# Fitting a minibinder to the KH-like domain of Der

This site asks a binder to cover a chemically mixed surface. A helix bearing small hydroxyl side chains and a glutamate lies beside strands that offer basic residues, a tyrosine, histidines and exposed backbone. Polar groups give up water when they are covered, so a binder has to balance close packing against their need for partners.

The target is the KH-like domain of the GTPase Der from Pseudomonas aeruginosa, and the binder is a helical minibinder of 70 residues. All structures here are computer models, and every effect on binding is predicted from them rather than measured.

Target sequence: TRWPTSRLTSILEDAVQVHQPPMVNGRRIKLRYAHLGGANPPLIVIHGNQVDAVPKAYTRYLEKTYRRVLKLVGTPIRIEYKGGE

Starting binder: GSKYADAIMDAAPKVIKSENPAKIEGLINILIKQIKKEKDKGDRKELKDFLKVMRMFLREVKEAIAAANQ

Backbone model:
Amino acid sequence: TRWPTSRLTSILEDAVQVHQPPMVNGRRIKLRYAHLGGANPPLIVIHGNQVDAVPKAYTRYLEKTYRRVLKLVGTPIRIEYKGGE
Amino acid sequence: GSKYADAIMDAAPKVIKSENPAKIEGLINILIKQIKKEKDKGDRKELKDFLKVMRMFLREVKEAIAAANQ
């Protein structure tokens, strides 16, 4: 099932509001927007800055959030990041 | 990145949430212009990636509007 970019971005915004990503090198990691990048399993592509510094635990938090909100019982999802410093 | 590239990309969540074709098209036009004059290769790549996403998103929104009007 295809999810709109606006839906995936809204889920990201809510997740970040509940639990912010950390500061790295004196700057907070920004995760700006998300869109679908593939299927079977779903790939959610998240764009932002300092994305190479996102802790694995934070990615697991986002995975859990997306699975819960999108009602993906027993379905894996993948998260990929794109962005600059 | 440059303050111009960052400012444009920081507008993304608001424009995406708007689901407004005119606002999306406006941002696409700004992106095209900034890509032409952006000298930093990394910033230019980020802007090009964002442009691809905005074009995809514009198609999503236009399709949804068309479906609602039928």

Each round makes one swap in the running best, initially the starting binder, and is judged against it. Target residues are always labelled as such, and all others belong to the binder.

## The polar rim and the N-terminus

Problem 1. Evaluate the effect of E46Q, in helix 3, on affinity for the target.

Solution. Predicted affinity increases. E46 lies against target G83 and G84, hydrogen bonding to the latter's backbone. Q46 still rests on target G83 but bonds to target N49 and the backbone of target G48, while D6 also gains a hydrogen bond to target N49. Unlike a carboxylate, an amide can donate hydrogen bonds, which may suit this backbone-rich patch. E46Q joins the running best.

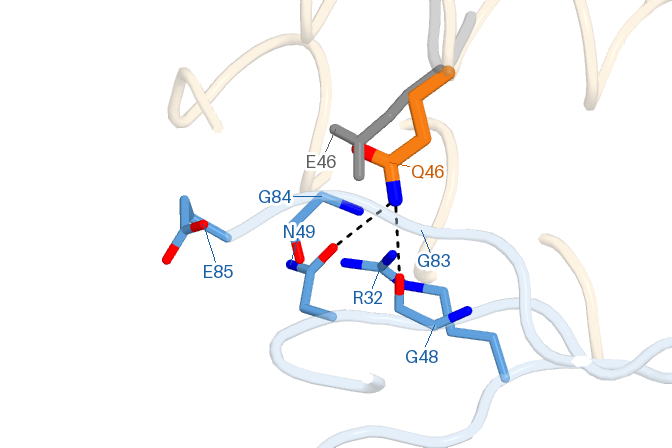
E46Q near target G48, N49, G83 and G84, with the old side chain gray, the new one orange and target residues blue. Only one of the repeated predictions is pictured each time, with dashes for its possible hydrogen bonds; the text follows the consensus of the predictions, so the two can differ.

Problem 2. Does M9Q, in helix 1, help or hurt?

Solution. Neither, in the prediction. Glutamine leans on target R32 just as methionine does, suggesting that this contact tolerates a polar tip. M9 stays.

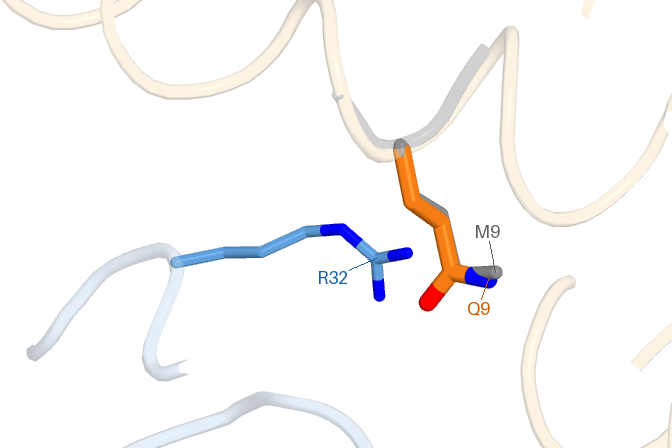
M9Q beside target R32.

Problem 3. Should E60K, in helix 3, be avoided?

Solution. Not necessarily; it is predicted to be neutral. E60 hydrogen bonds to the side chain and backbone of target T5, whereas lysine only grazes target T1. M56 also loses its contact with target H35, but P13 meets target E13 and K17 meets target S10, perhaps compensating. E60 is kept.

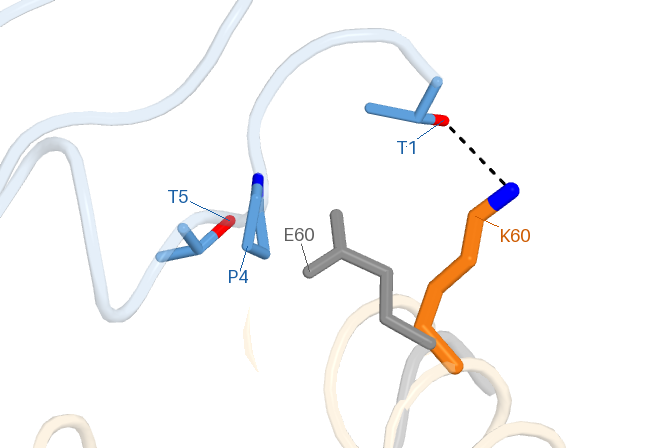
E60K with target T1, P4 and T5.

Problem 4. Would you expect G1S, at the N-terminus, to destabilise the complex?

Solution. No, modelled stability stays about the same. Glycine brushes target E85, and serine brushes target N49 as well. Such glancing contacts probably contribute little, and G1 remains.

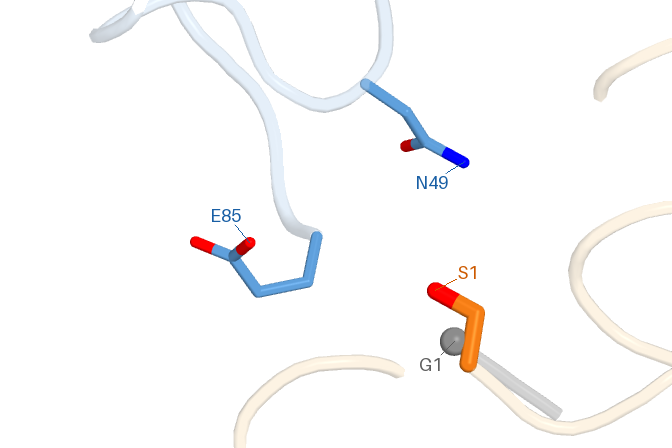
G1S near target N49 and E85.

Problem 5. Should I expect E60Q, in helix 3, to leave binding intact, or change it?

Solution. Expect it to leave binding intact. Glutamine preserves the hydrogen bonds to target T5 and adds packing against target P4. As in round 3, the negative charge seems dispensable. The running best is unchanged.

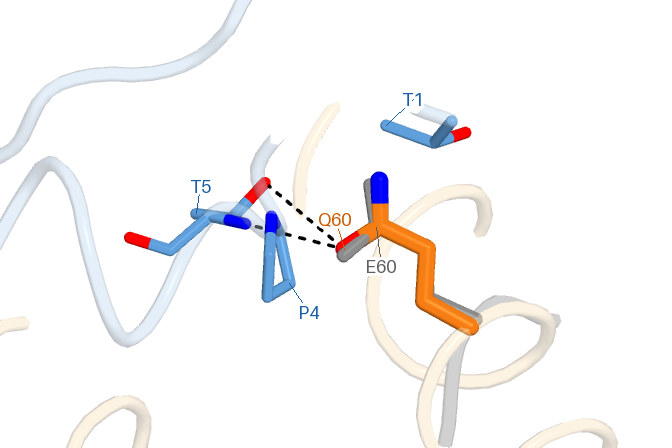
E60Q with target T1, P4 and T5.

Problem 6. Evaluate the effect of K17D, in helix 1, on affinity.

Solution. There is no discernible effect on predicted affinity. A salt bridge to target E13 gives way to like charges sitting close together. These contacts would suggest a penalty, so they do not explain the result, though water may screen the pair. K17 stays.

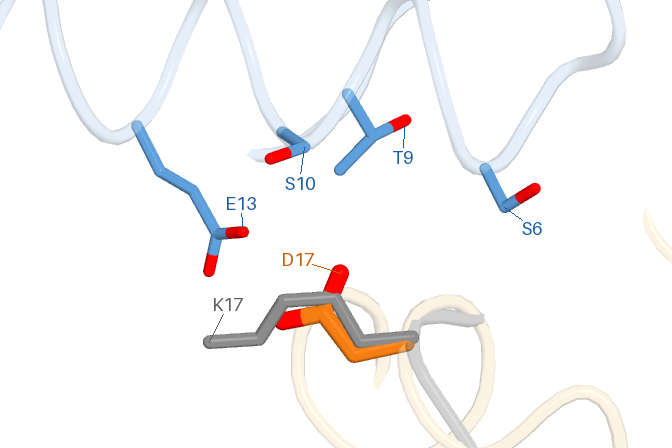
K17D facing target S6, T9, S10 and E13.

## The target's strands and adjoining helix

Problem 7. Does Q46S, in helix 3, help or hurt?

Solution. It hurts predicted binding. Glutamine's hydrogen bonds to target G48 and N49 disappear, as does the bond from D6 to target N49. Serine only skims target G83 and G84, so although polar, it is probably too short for this position. Q46 is retained.

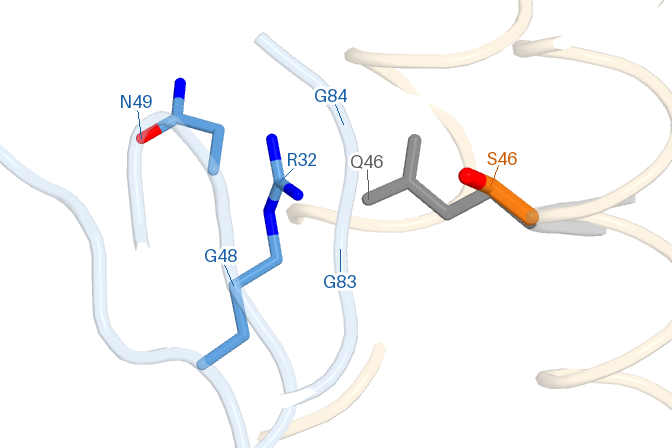
Q46S with target G48, N49, G83 and G84.

Problem 8. Should I16Q, in helix 1, be avoided?

Solution. Yes, predicted binding drops sharply. I16 nestles among target T5, S6, T9 and Y33, spanning helix and strand. With glutamine, the binder cannot be placed reliably, so there are no new contacts to interpret. A plausible cause is the cost of burying an amide where a hydrocarbon fits. I16 stays.

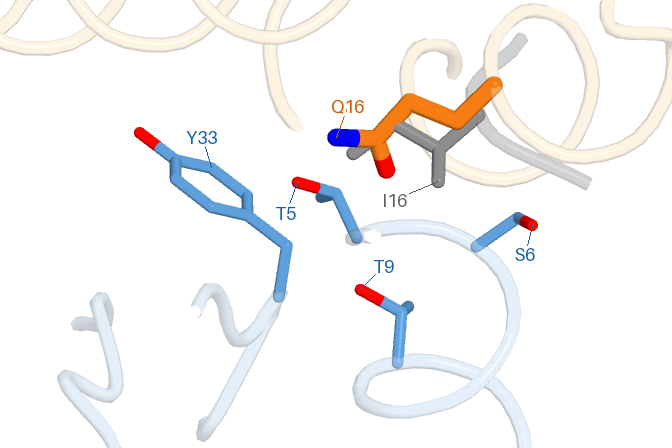
I16Q with target T5, S6, T9 and Y33.

Problem 9. Would you expect F50I, in helix 3, to destabilise the complex?

Solution. Yes, the complex is predicted to be less stable. Phenylalanine rests against target Y33, which isoleucine scarcely reaches. D6 also loses its salt bridge to target R32 and its hydrogen bond to target N49, and D10 loses its salt bridge to target K30. Isoleucine branches at the β-carbon, next to the backbone, which may alter how the helices sit. The swap is dropped.

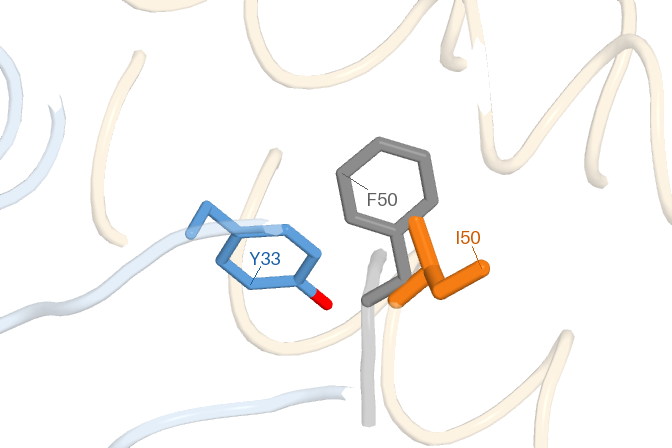
F50I beside target Y33.

## The N-terminus and helix 1

Problem 10. Should I expect G1Y, at the N-terminus, to leave binding intact, or change it?

Solution. Expect a change for the worse. Glycine's faint contact with target E85 goes, and tyrosine finds no lasting partner. M9 gains packing against target Y33, but D6 parts from target N49 and Q46 from target G83. Since serine is tolerated here, the bulky ring may disturb the fit indirectly. G1 is kept.

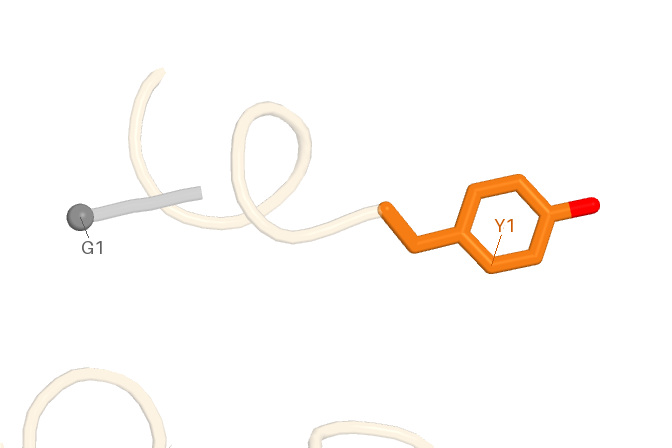
G1Y, with the old binder laid onto the new pose and no target residue near enough to draw.

Problem 11. Evaluate the effect of D6S, in helix 1, on affinity.

Solution. Computed affinity shows no discernible change. Aspartate forms a salt bridge with target R32 and a hydrogen bond with target N49, while serine merely grazes the arginine. This cautions against blaming the setbacks in rounds 7, 9 and 10 on lost D6 contacts alone. D6 stays.

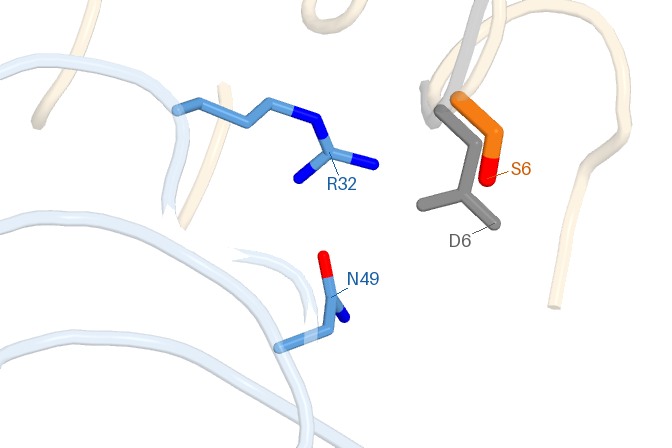
D6S near target R32 and N49.

Problem 12. Does I16T, in helix 1, help or hurt?

Solution. It hurts predicted binding. Threonine still lies against target T5 and Y33 and hydrogen bonds to target T9, but no longer packs against target S6. Elsewhere, M9 gains a backbone hydrogen bond to target R32, P13 meets that same arginine, and K17 meets target S10. Meanwhile D6 loses its links to target R32 and N49, and E19 its hydrogen bond to target S6. Together with round 8, this suggests that position 16 needs nonpolar bulk, which a new hydrogen bond does not replace. I16 remains.

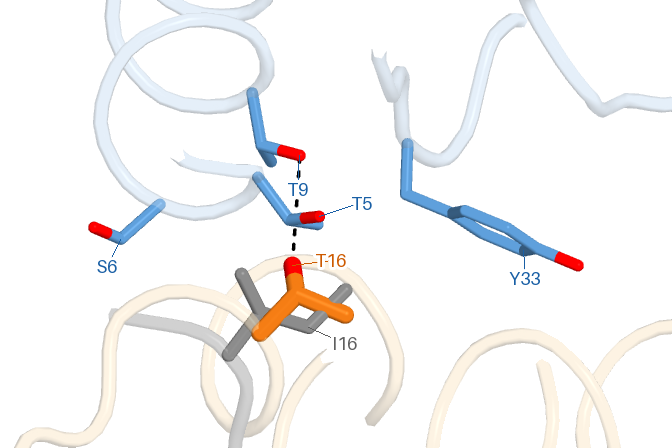
I16T among target T5, S6, T9 and Y33.

## Helices 1 and 3 across the target's strands

Problem 13. Should F50L, in helix 3, be avoided?

Solution. No, it boosts predicted binding. Leucine keeps the packing against target Y33, while P13 settles against target R32 and D49 against target H47. The bond from D6 to target N49 is lost. Smaller than phenylalanine and without isoleucine's β-branch, leucine may let its neighbours seat better. The running best now carries E46Q+F50L.

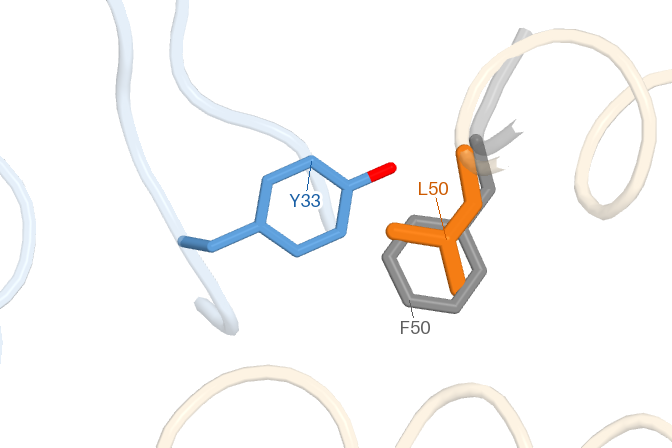
F50L beside target Y33.

Problem 14. Would you expect Q46R, in helix 3, to destabilise the complex?

Solution. No, predicted stability stays about the same. Arginine gives up the hydrogen bonds to target G48 and N49, but lies along target N49 and G83 and bonds to the latter's backbone. D49 loses touch with target H47. A need for a long hydrogen-bond donor would explain why glutamine and arginine serve, while glutamate and serine fare worse. Q46 stays.

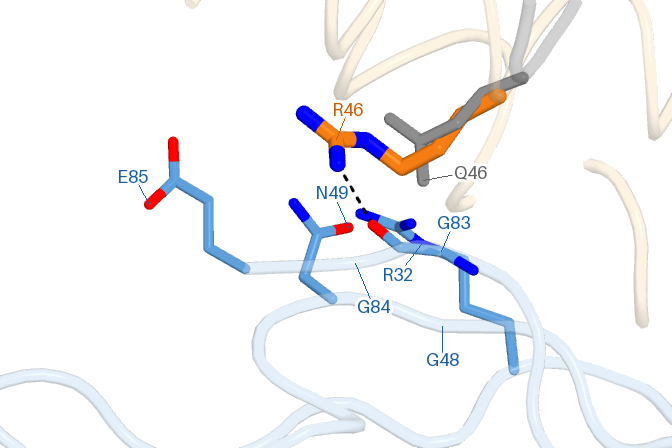
Q46R with target G48, N49, G83 and G84.

Problem 15. Should I expect M9L, in helix 1, to leave binding intact, or change it?

Solution. It leaves modelled binding intact. Leucine rests against target R32, as methionine and glutamine do, so a medium-sized side chain appears sufficient. M9 is retained.

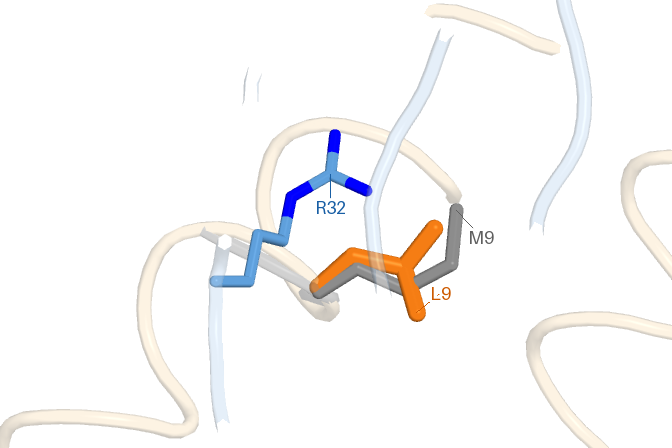
M9L beside target R32.

Problem 16. Evaluate the effect of D49Y, in helix 3, on affinity.

Solution. Predicted affinity decreases. Aspartate packs against target H47, whereas tyrosine spreads over target H35, H47 and K82 and hydrogen bonds to target H35. However, Q46 trades its bonds to target G48 and N49 for one to the backbone of target G84, recalling the arrangement of E46. The ring may win its contacts at the expense of a more useful neighbour. D49 stays.

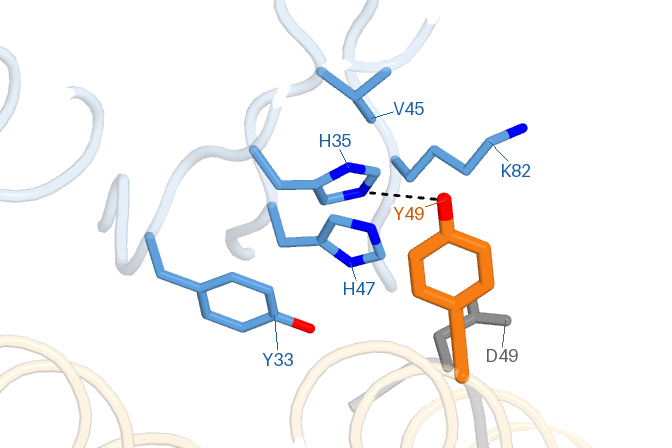
D49Y with target Y33, H35, V45, H47 and K82.

Problem 17. Does Y4R, in helix 1, help or hurt?

Solution. Neither, by prediction. Neither side chain holds a persistent contact with the target, which probably explains why the added charge matters so little. Y4 remains.

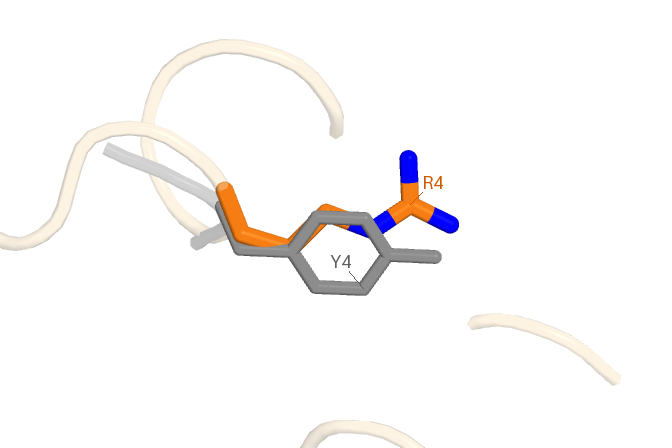
Y4R, with no target residue near enough to draw.

Problem 18. Should L50A, in helix 3, be avoided?

Solution. Not necessarily; its computed effect is neutral. Alanine hardly reaches target Y33, but M9 now packs against that ring and D6 regains its bond to target N49. Q46 loses its packing against target G83, and D49 against target H47. Direct contact with target Y33 therefore cannot explain the order of variants at position 50, where avoiding a bulky ring or β-branch may matter more. L50 is kept.

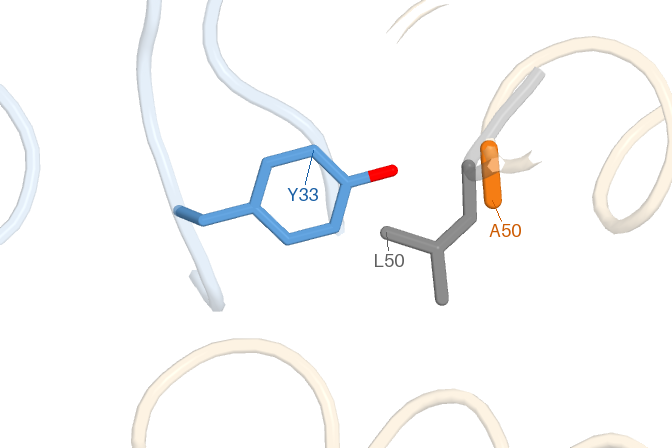
L50A beside target Y33.

## The whole interface

The best design overall carries E46Q+F50L. It is predicted to bind far better than the start, and its interface is modelled with confidence.

Final binder: GSKYADAIMDAAPKVIKSENPAKIEGLINILIKQIKKEKDKGDRKQLKDLLKVMRMFLREVKEAIAAANQ

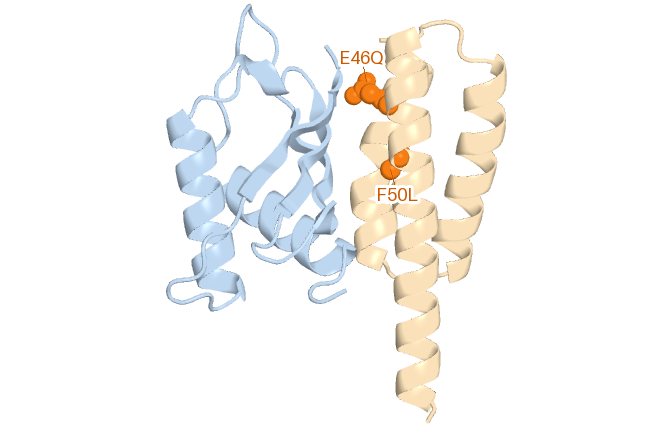
The final complex, with the target pale blue, the binder pale orange and the side chains that differ from the start as orange spheres.

The predictions favour nonpolar bulk at position 16, where isoleucine fits between the target's helix and target Y33. At position 46 they favour a long hydrogen-bond donor, glutamine or arginine, that reaches the strands around target N49 and G83. At position 50 they favour leucine, with alanine doing about as well.

Positions 4, 6, 9, 17 and 60 tolerate the individual swaps tried, even where a salt bridge is lost. D10 pairs with target K30 and R32, E19 bonds to target S6, and P13, V53, M56 and F57 supply further packing, but their importance is untested.

The predictions argue against polar residues at 16, serine or glutamate at 46, isoleucine or phenylalanine at 50, and tyrosine at 1 or 49.